Reshaping a minibinder against a Bantamvirus NrdH-like glutaredoxin

The surface covered by this binder was a mostly helical face of an NrdH-like glutaredoxin from Bantamvirus. A proline and a tyrosine offered nonpolar footholds along it, with a tryptophan and several lysines and arginines nearby.

Target sequence: MSSPAVTVTVFSKPDEMCPQCRATKYWLRKRNIEFEYIDITVDEGALEKLKALGHLQAPVVELKDASGAQIDVWSGHKDTKLSQHFKK

Starting binder, 89 residues: QQQQQQQQKLKIINEIMDLLFDLAELMPDLDDSELFSFVLSVIENGSPGEIEKVKEEAKKLAKKLDPETQKKFAEKFEKMIKLFEKLLQ

Backbone model:
């Protein structure tokens, strides 16, 4: 029973509504990086949380370590952030 | 009316994204290239100047491909450019 070293959550709109969301999910899926998908168009609580934290643009990507502590969070498709964390 | 125009733009944008991923199938490292960011920038900003950056980057990347793959890449890329022109009208 082991937790993944990093937990990835993608707060996203459906692909057809959000090219940056689609690009981010494609990047992760191509590299077999598992992530939790939260649809902010139907999850009002998640949307309000993101707005309160100042994250106004989809997608929002949140990384947590095995203890649940936040490693990083960003908004928009940012290949530099993705590469920083997942390519070595 | 406004909703219909916005839906038409989203349809064009999704066709552009489909072509971008088709190009990524022809060149697997494309999604780590500046081409992805330039395409997304044209979609977000609607700037004709960004289209030229897309063309320049695509030309550089296509030179690395064998001739048959270059032809497939060029065909899909030309379709993408026409869609950008339609989007920016």
């Amino acid at each position: 029973m082991s937790s993944p070293a990093v937990t990835v959550t993608v707060f996203s709109k459906p692909d057809e509504m959000c090219p940056q969301c689609r690009a981010t999910k494609y990047w992760l899926r191509k590299r077999n990086i598992e992530f939790e998908y939260i649809d902010i168009t139907v999850d009002e609580g998640a949307l309000e949380k993101l707005k309160a934290l100042g994250h106004l643009q989809a997608p929002v990507v949140e990384l947590k370590d095995a203890s649940g502590a936040q490693i990083d969070v960003w908004s928009g498709h940012k290949d530099t952030k993705l590469s920083q964390h997942f390519k070595k | 009316q406004q909703q219909q125009q916005q839906q038409q733009k989203l349809k064009i944008i999704n066709e552009i994204m489909d072509l971008l991923f088709d190009l990524a199938e022809l060149m697997p490292d494309l999604d780590d290239s500046e081409l992805f960011s330039f395409v997304l920038s044209v979609i977000e900003n609607g700037s004709p100047g960004e289209i030229e950056k897309v063309k320049e980057e695509a030309k550089k990347l296509a030179k690395k491909l064998d001739p048959e793959t270059q032809k497939k890449f060029a065909e899909k890329f030309e379709k993408m450019i026409k869609l950008f022109e339609k989007l920016l009208q």

The binder's first helix ran past target E16, P19, R22 and Y26. A loop then passed target K30 and R31, and the second helix returned by target W27, H77 and Q20. All structures and binding outcomes here came from computational prediction, and none was measured. Every mutation was made in the binder, and each mutant was built on and compared with the best design so far, called the template.

1. L10M+D32E was predicted to strengthen binding. Near the start of the first helix, binder L10 had only grazed target E16, whereas methionine lay against target M17 and P19. At the start of the second helix, binder D32 had formed salt bridges with target R31 and K87. The longer glutamate bridged to target K30 and R31 and rested against Y26, while binder S33 took over the hydrogen bond to target W27. Either mutation could have driven the gain, and both entered the template.

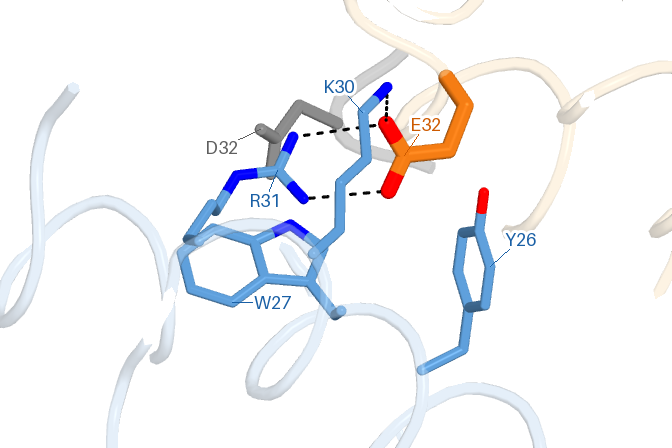
D32E with the old binder laid onto the new pose, showing the old side chain in gray, the new one in orange, and target Y26, W27, K30 and R31 in blue. Each close-up shows one of several predicted models, with close polar atoms joined by dashes; only those that persist from model to model count as bonds in the text.

2. M17I+E25Y gave a far poorer predicted binder. In the template's first helix, M17 had touched target P19 and E25 had hydrogen-bonded to target Y26. The mutant could not be placed reliably on the target, so its contacts offered no explanation and neither mutation could be singled out.

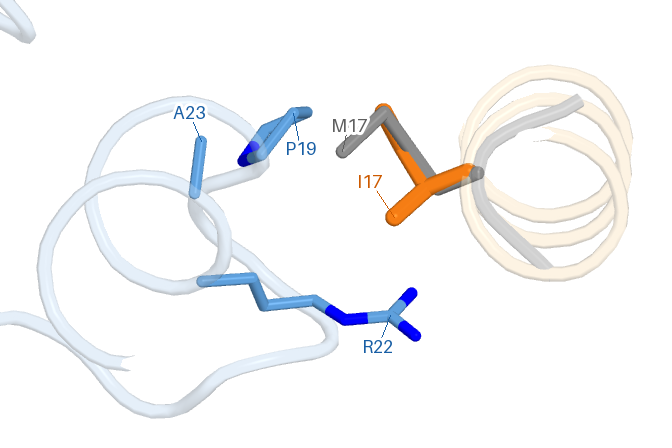
M17I beside target P19, R22 and A23.

3. A24F+E32D was predicted to weaken binding sharply. Phenylalanine touched target Y26, as the small alanine already had, and found no new partner. The shortened acid at binder position 32 lost its hold on target Y26, K30 and R31, and the hydrogen bonds from binder L30 to target K30 and binder S33 to target W27 also vanished. Added bulk, shorter reach or both may have unseated this region.

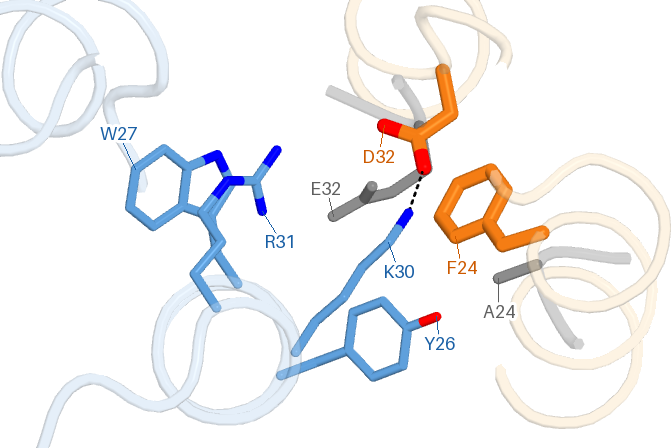
E32D and A24F with target Y26, W27, K30 and R31.

4. With D31W+S33M, predicted binding became much weaker. Binder D31, in the loop, had formed a salt bridge with target R31, and binder S33 had hydrogen-bonded to target W27 and R31. Neither replacement kept a stable contact. Large, greasy side chains were probably a poor exchange for small polar ones beside this charged patch.

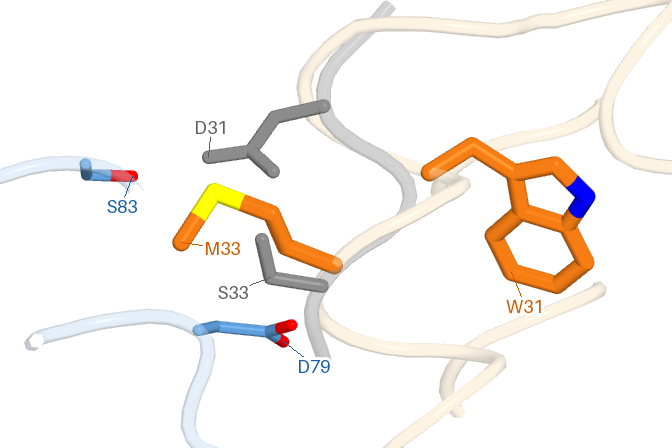
D31W and S33M near target D79 and S83, with the old binder laid onto the new pose.

5. S33A+E44K made a poorer predicted binder. Alanine lacked the hydroxyl that had linked binder S33 to target W27 and R31. At the far end of the second helix, lysine merely brushed target Q20, where glutamate had made a hydrogen bond. The loop picked up other contacts with target Y26 and K30, but these apparently did not compensate.

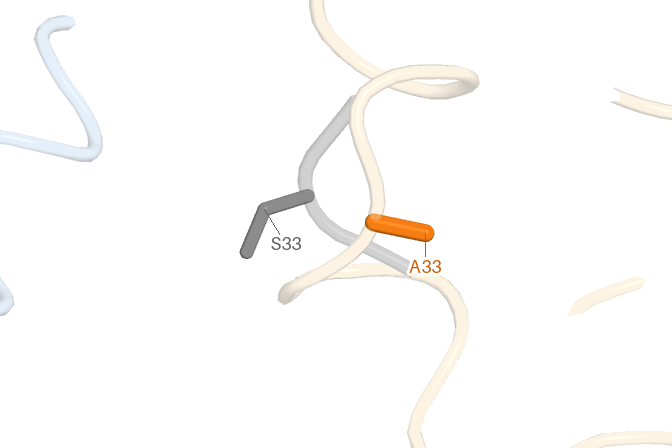
S33A with the old binder laid onto the new pose and no target residue near enough to draw.

6. A24K+L30D was predicted to weaken binding severely. Lysine at binder position 24 gave up alanine's close contact with target Y26 and hovered near K30, another positive charge. In the loop, aspartate lost the backbone hydrogen bond that L30 had made to target K30, and binder E32 lost its salt bridge to the same lysine. Since the bond at position 30 came from the backbone, a change in loop shape may have contributed.

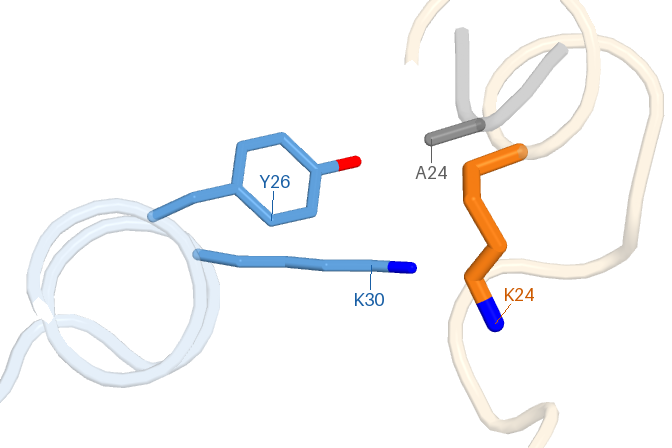
A24K next to target Y26 and K30.

7. The S33Y+L40K mutant was a much poorer predicted binder. It replaced the small hydrogen-bonding serine with a bulky ring and put a charge at position 40 of the second helix, where leucine had nestled against target P19, Q20 and H77. No dependable binding arrangement emerged, leaving crowding and an ill-placed charge as guesses only.

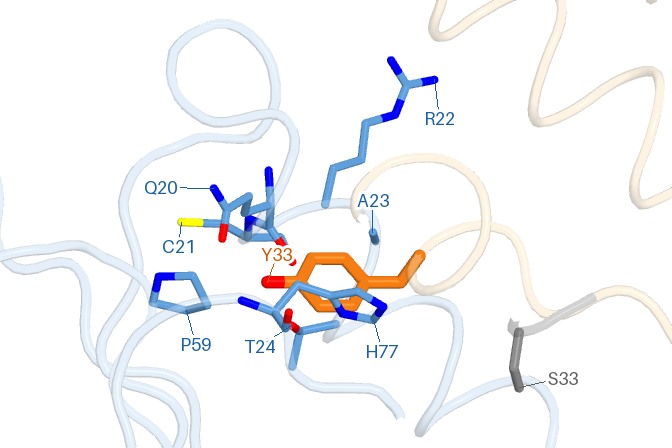
S33Y laid onto the earlier design's pose, with target Q20, C21, R22, A23, T24, P59 and H77.

8. M17L on its own was predicted to weaken binding. The binder's leucine kept methionine's contact with target P19 and added one with R22. However, binder N14 turned from target E16 toward R22, and binder M10 came away from target M17. The branched side chain may have seated the first helix less well than flexible methionine did.

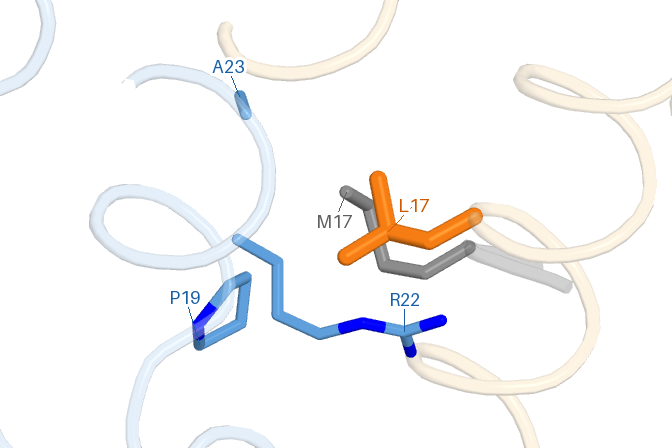
M17L alongside target P19, R22 and A23.

9. F36I produced a better predicted binder. Phenylalanine in the second helix had leaned against target A23 and Y26, whereas isoleucine touched target H77. Meanwhile binder F21 reached target A23 and binder M17 reached target R22, although binder S37 lost a hydrogen bond to target D79. Removing the ring plausibly let the first helix settle more snugly. F36I joined the template.

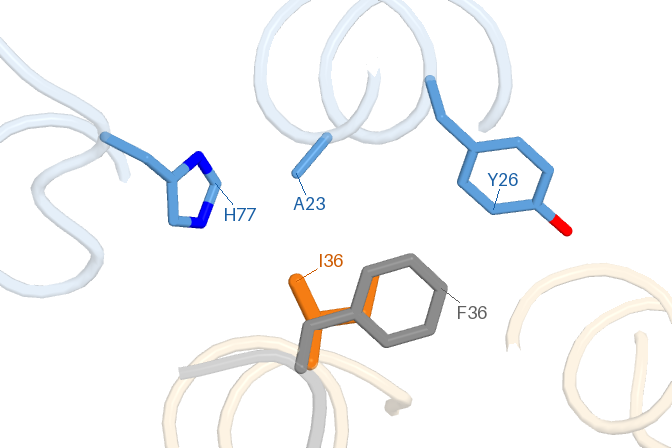
F36I among target A23, Y26 and H77.

10. S33D+E44L left predicted binding about the same. Like serine, aspartate hydrogen-bonded to target W27, and it added a hydrogen bond to target S83 and salt bridges to R31 and K87. It also sat close to the negatively charged target D79, and binder D31 lost its bridge to target R31. Leucine at binder position 44 swapped a hydrogen bond with target Q20 for simple contact. Gains and losses may have cancelled, and the template stayed unchanged.

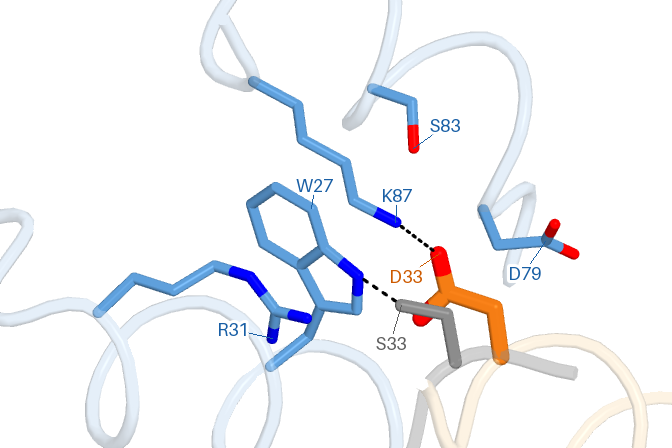
S33D surrounded by target W27, R31, D79, S83 and K87.

11. N14K+F21W was predicted to weaken binding greatly. Binder N14 had hydrogen-bonded to the backbone of target E16, and lysine found no lasting substitute. Tryptophan touched the same target residues as phenylalanine, R22, A23 and Y26, but binder M10, I13 and M17 each lost contact with a partner. The missing bond or the larger ring could have lifted the first helix.

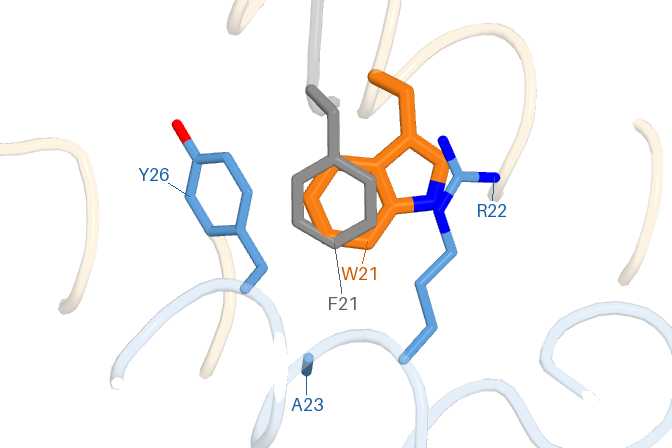
F21W against target R22, A23 and Y26.

12. E32Q alone yielded a far poorer predicted binder. Glutamine is nearly the same size as glutamate but neutral, and it kept only a hydrogen bond to target K30 in place of salt bridges to K30 and R31. Binder D31 also lost its bridges to target R31 and K87, and binder S33 its bond to target W27. The charge at position 32 therefore seemed to hold a whole polar network together.

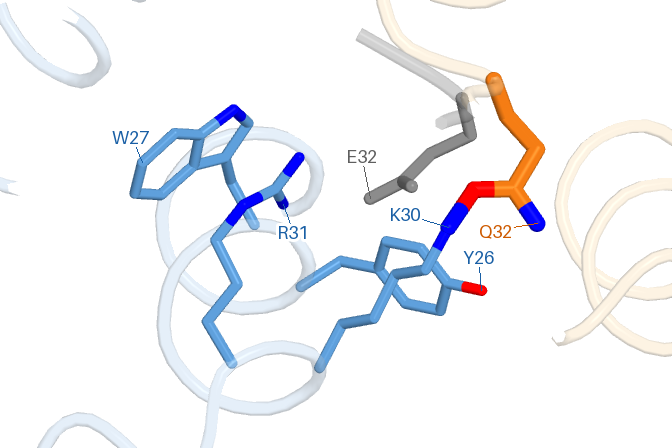
E32Q facing target Y26, W27, K30 and R31.

13. M10L+N14K was predicted to weaken binding. The restored leucine no longer reached target M17 or P19, and lysine only skimmed target R22 instead of bonding to the backbone of target E16. Binder I13 also left target P19. Both N14K mutants thus loosened this end of the helix, although neither tested the lysine alone.

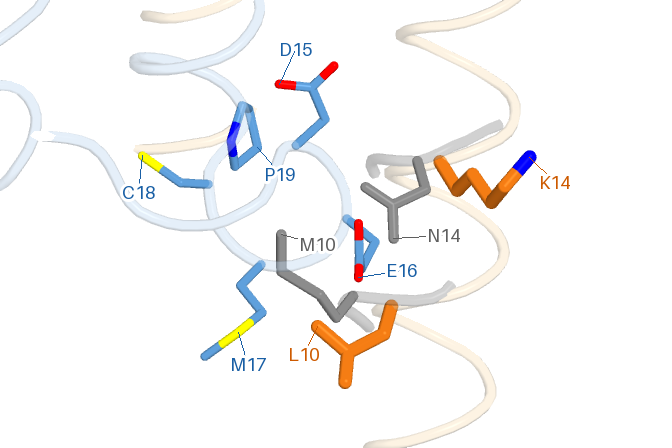
N14K and M10L along target D15, E16, M17, C18 and P19.

14. For I13L+L40Q, binding was predicted to weaken drastically. Binder I13 and L40 had both touched target P19, from different helices, and L40 had also met target Q20 and H77. The mutant had no trustworthy position on the target. As with L40K, a polar group had replaced leucine at a largely nonpolar contact, but I13L could have shared the blame.

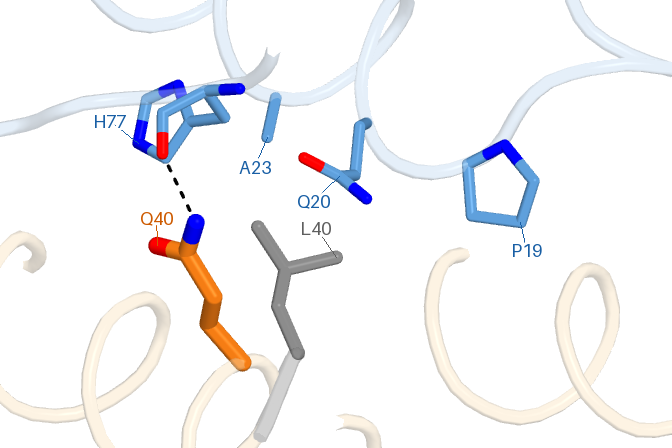
L40Q near target P19, Q20, A23 and H77.

15. I13L+E32D was a poorer predicted binder. Leucine at binder position 13 made only glancing contact with target P19, suggesting that isoleucine's shape mattered. Aspartate at position 32 kept a salt bridge to target K30 and hydrogen-bonded to Y26, but missed R31. In no design had aspartate here bridged to both K30 and R31, which pointed to a role for length as well as charge.

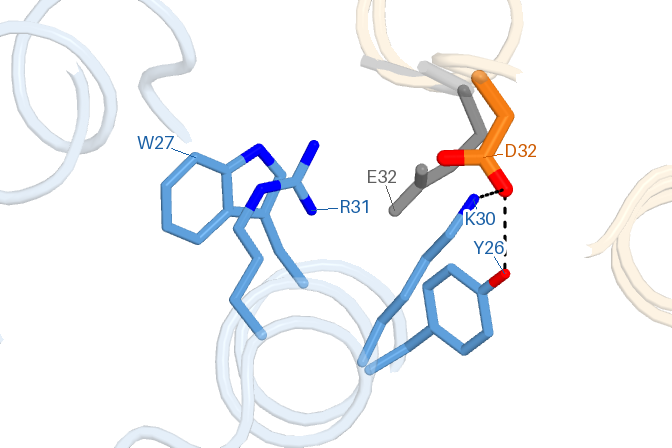
E32D beside target Y26, W27, K30 and R31.

16. F21I+S37V was predicted to strengthen binding. Isoleucine in the first helix kept contact with target R22 and Y26, while binder M17 took over the contact with target A23. In the second helix, valine rested against target D79, which serine had hardly reached. Binder E25 also settled against target Y26, and binder I43 against target P19. Compact nonpolar side chains may have allowed a closer fit, though their separate effects were unknown. Both were carried into the template.

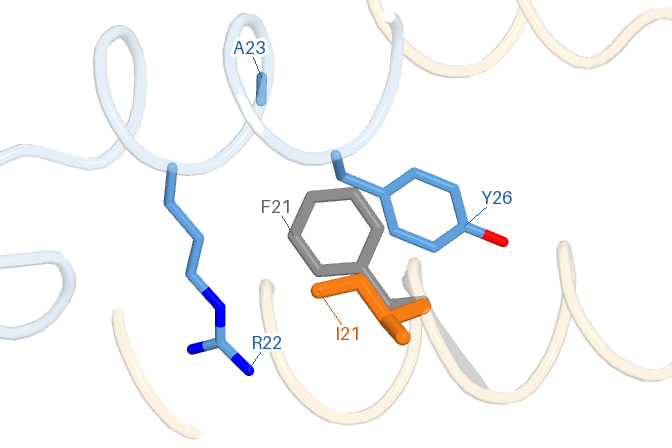
F21I with target R22, A23 and Y26.

17. E25D made little difference to predicted binding. The shorter acid, near the end of the first helix, kept the hydrogen bond to target Y26 but no longer lay against it. That extra contact seemed dispensable, and the template retained glutamate.

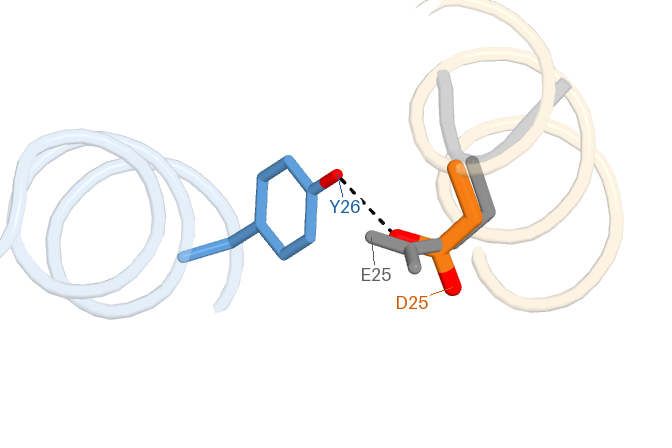
E25D next to target Y26.

18. M10H+E25W gave a poorer predicted binder. Histidine traded methionine's contact with target M17 for a hydrogen bond to the backbone of target E16, and binder N14 lost its own bond to that backbone. Tryptophan spread across target Y26 and K30 but dropped glutamate's hydrogen bond to Y26. The new contacts were apparently worth less than those they displaced.

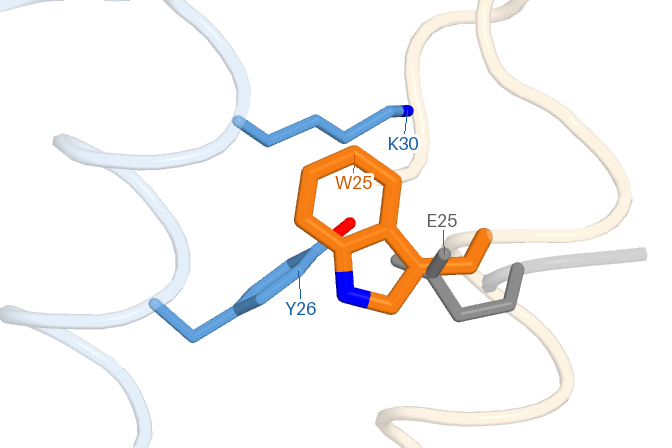
E25W beside target Y26 and K30.

19. A24D+L40T was predicted to weaken binding by a wide margin. Aspartate at binder position 24 added a hydrogen bond to target Y26 and a salt bridge to K30, but binder L30 lost its backbone bond to that lysine. Threonine at position 40 still touched target P19 and Q20 but fell short of A23 and H77, which leucine had covered. The reduced coverage or the cost of stripping water from the new acid may have outweighed the added bonds.

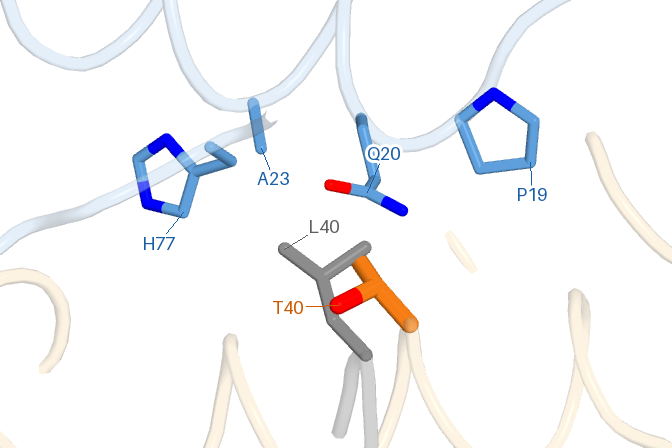
L40T with target P19, Q20, A23 and H77.

The best design overall was mutant 16, carrying L10M+F21I+D32E+F36I+S37V. It was a far better predicted binder than the starting design, and its interface was modelled with confidence.

Final sequence: QQQQQQQQKMKIINEIMDLLIDLAELMPDLDESELIVFVLSVIENGSPGEIEKVKEEAKKLAKKLDPETQKKFAEKFEKMIKLFEKLLQ

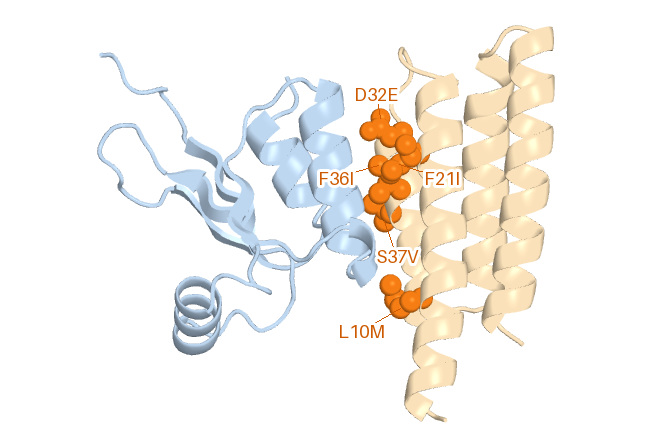
The whole final complex, with the target in pale blue, the binder in pale orange and the side chains that differ from the start as orange spheres.

The predictions favored a close nonpolar fit around target P19 and A23, supplied by binder I13, M17 and L40, with I43 alongside and M10 reaching target M17. Even the mild change of binder M17 to leucine was unfavorable, and every mutant with a polar or charged residue at position 40 fared much worse, though each carried another mutation. Compact branched side chains suited binder positions 21, 36 and 37, facing target R22 and Y26, H77, and D79 respectively. Position 24 did best as alanine.

At the basic patch of target K30, R31 and K87, the predictions favored glutamate at binder position 32, supported by D31, the backbone of L30 and a small hydrogen-bonding residue at 33. Elsewhere, the best design kept binder N14 bonded to the backbone of target E16, D18 paired with target R22, and E44 bonded to target Q20, while either acid served at position 25 against target Y26. The changes to avoid were neutralizing or shortening binder E32, introducing lysines or large rings at the interface positions tested, and adding contacts at the expense of those already holding the binder in place.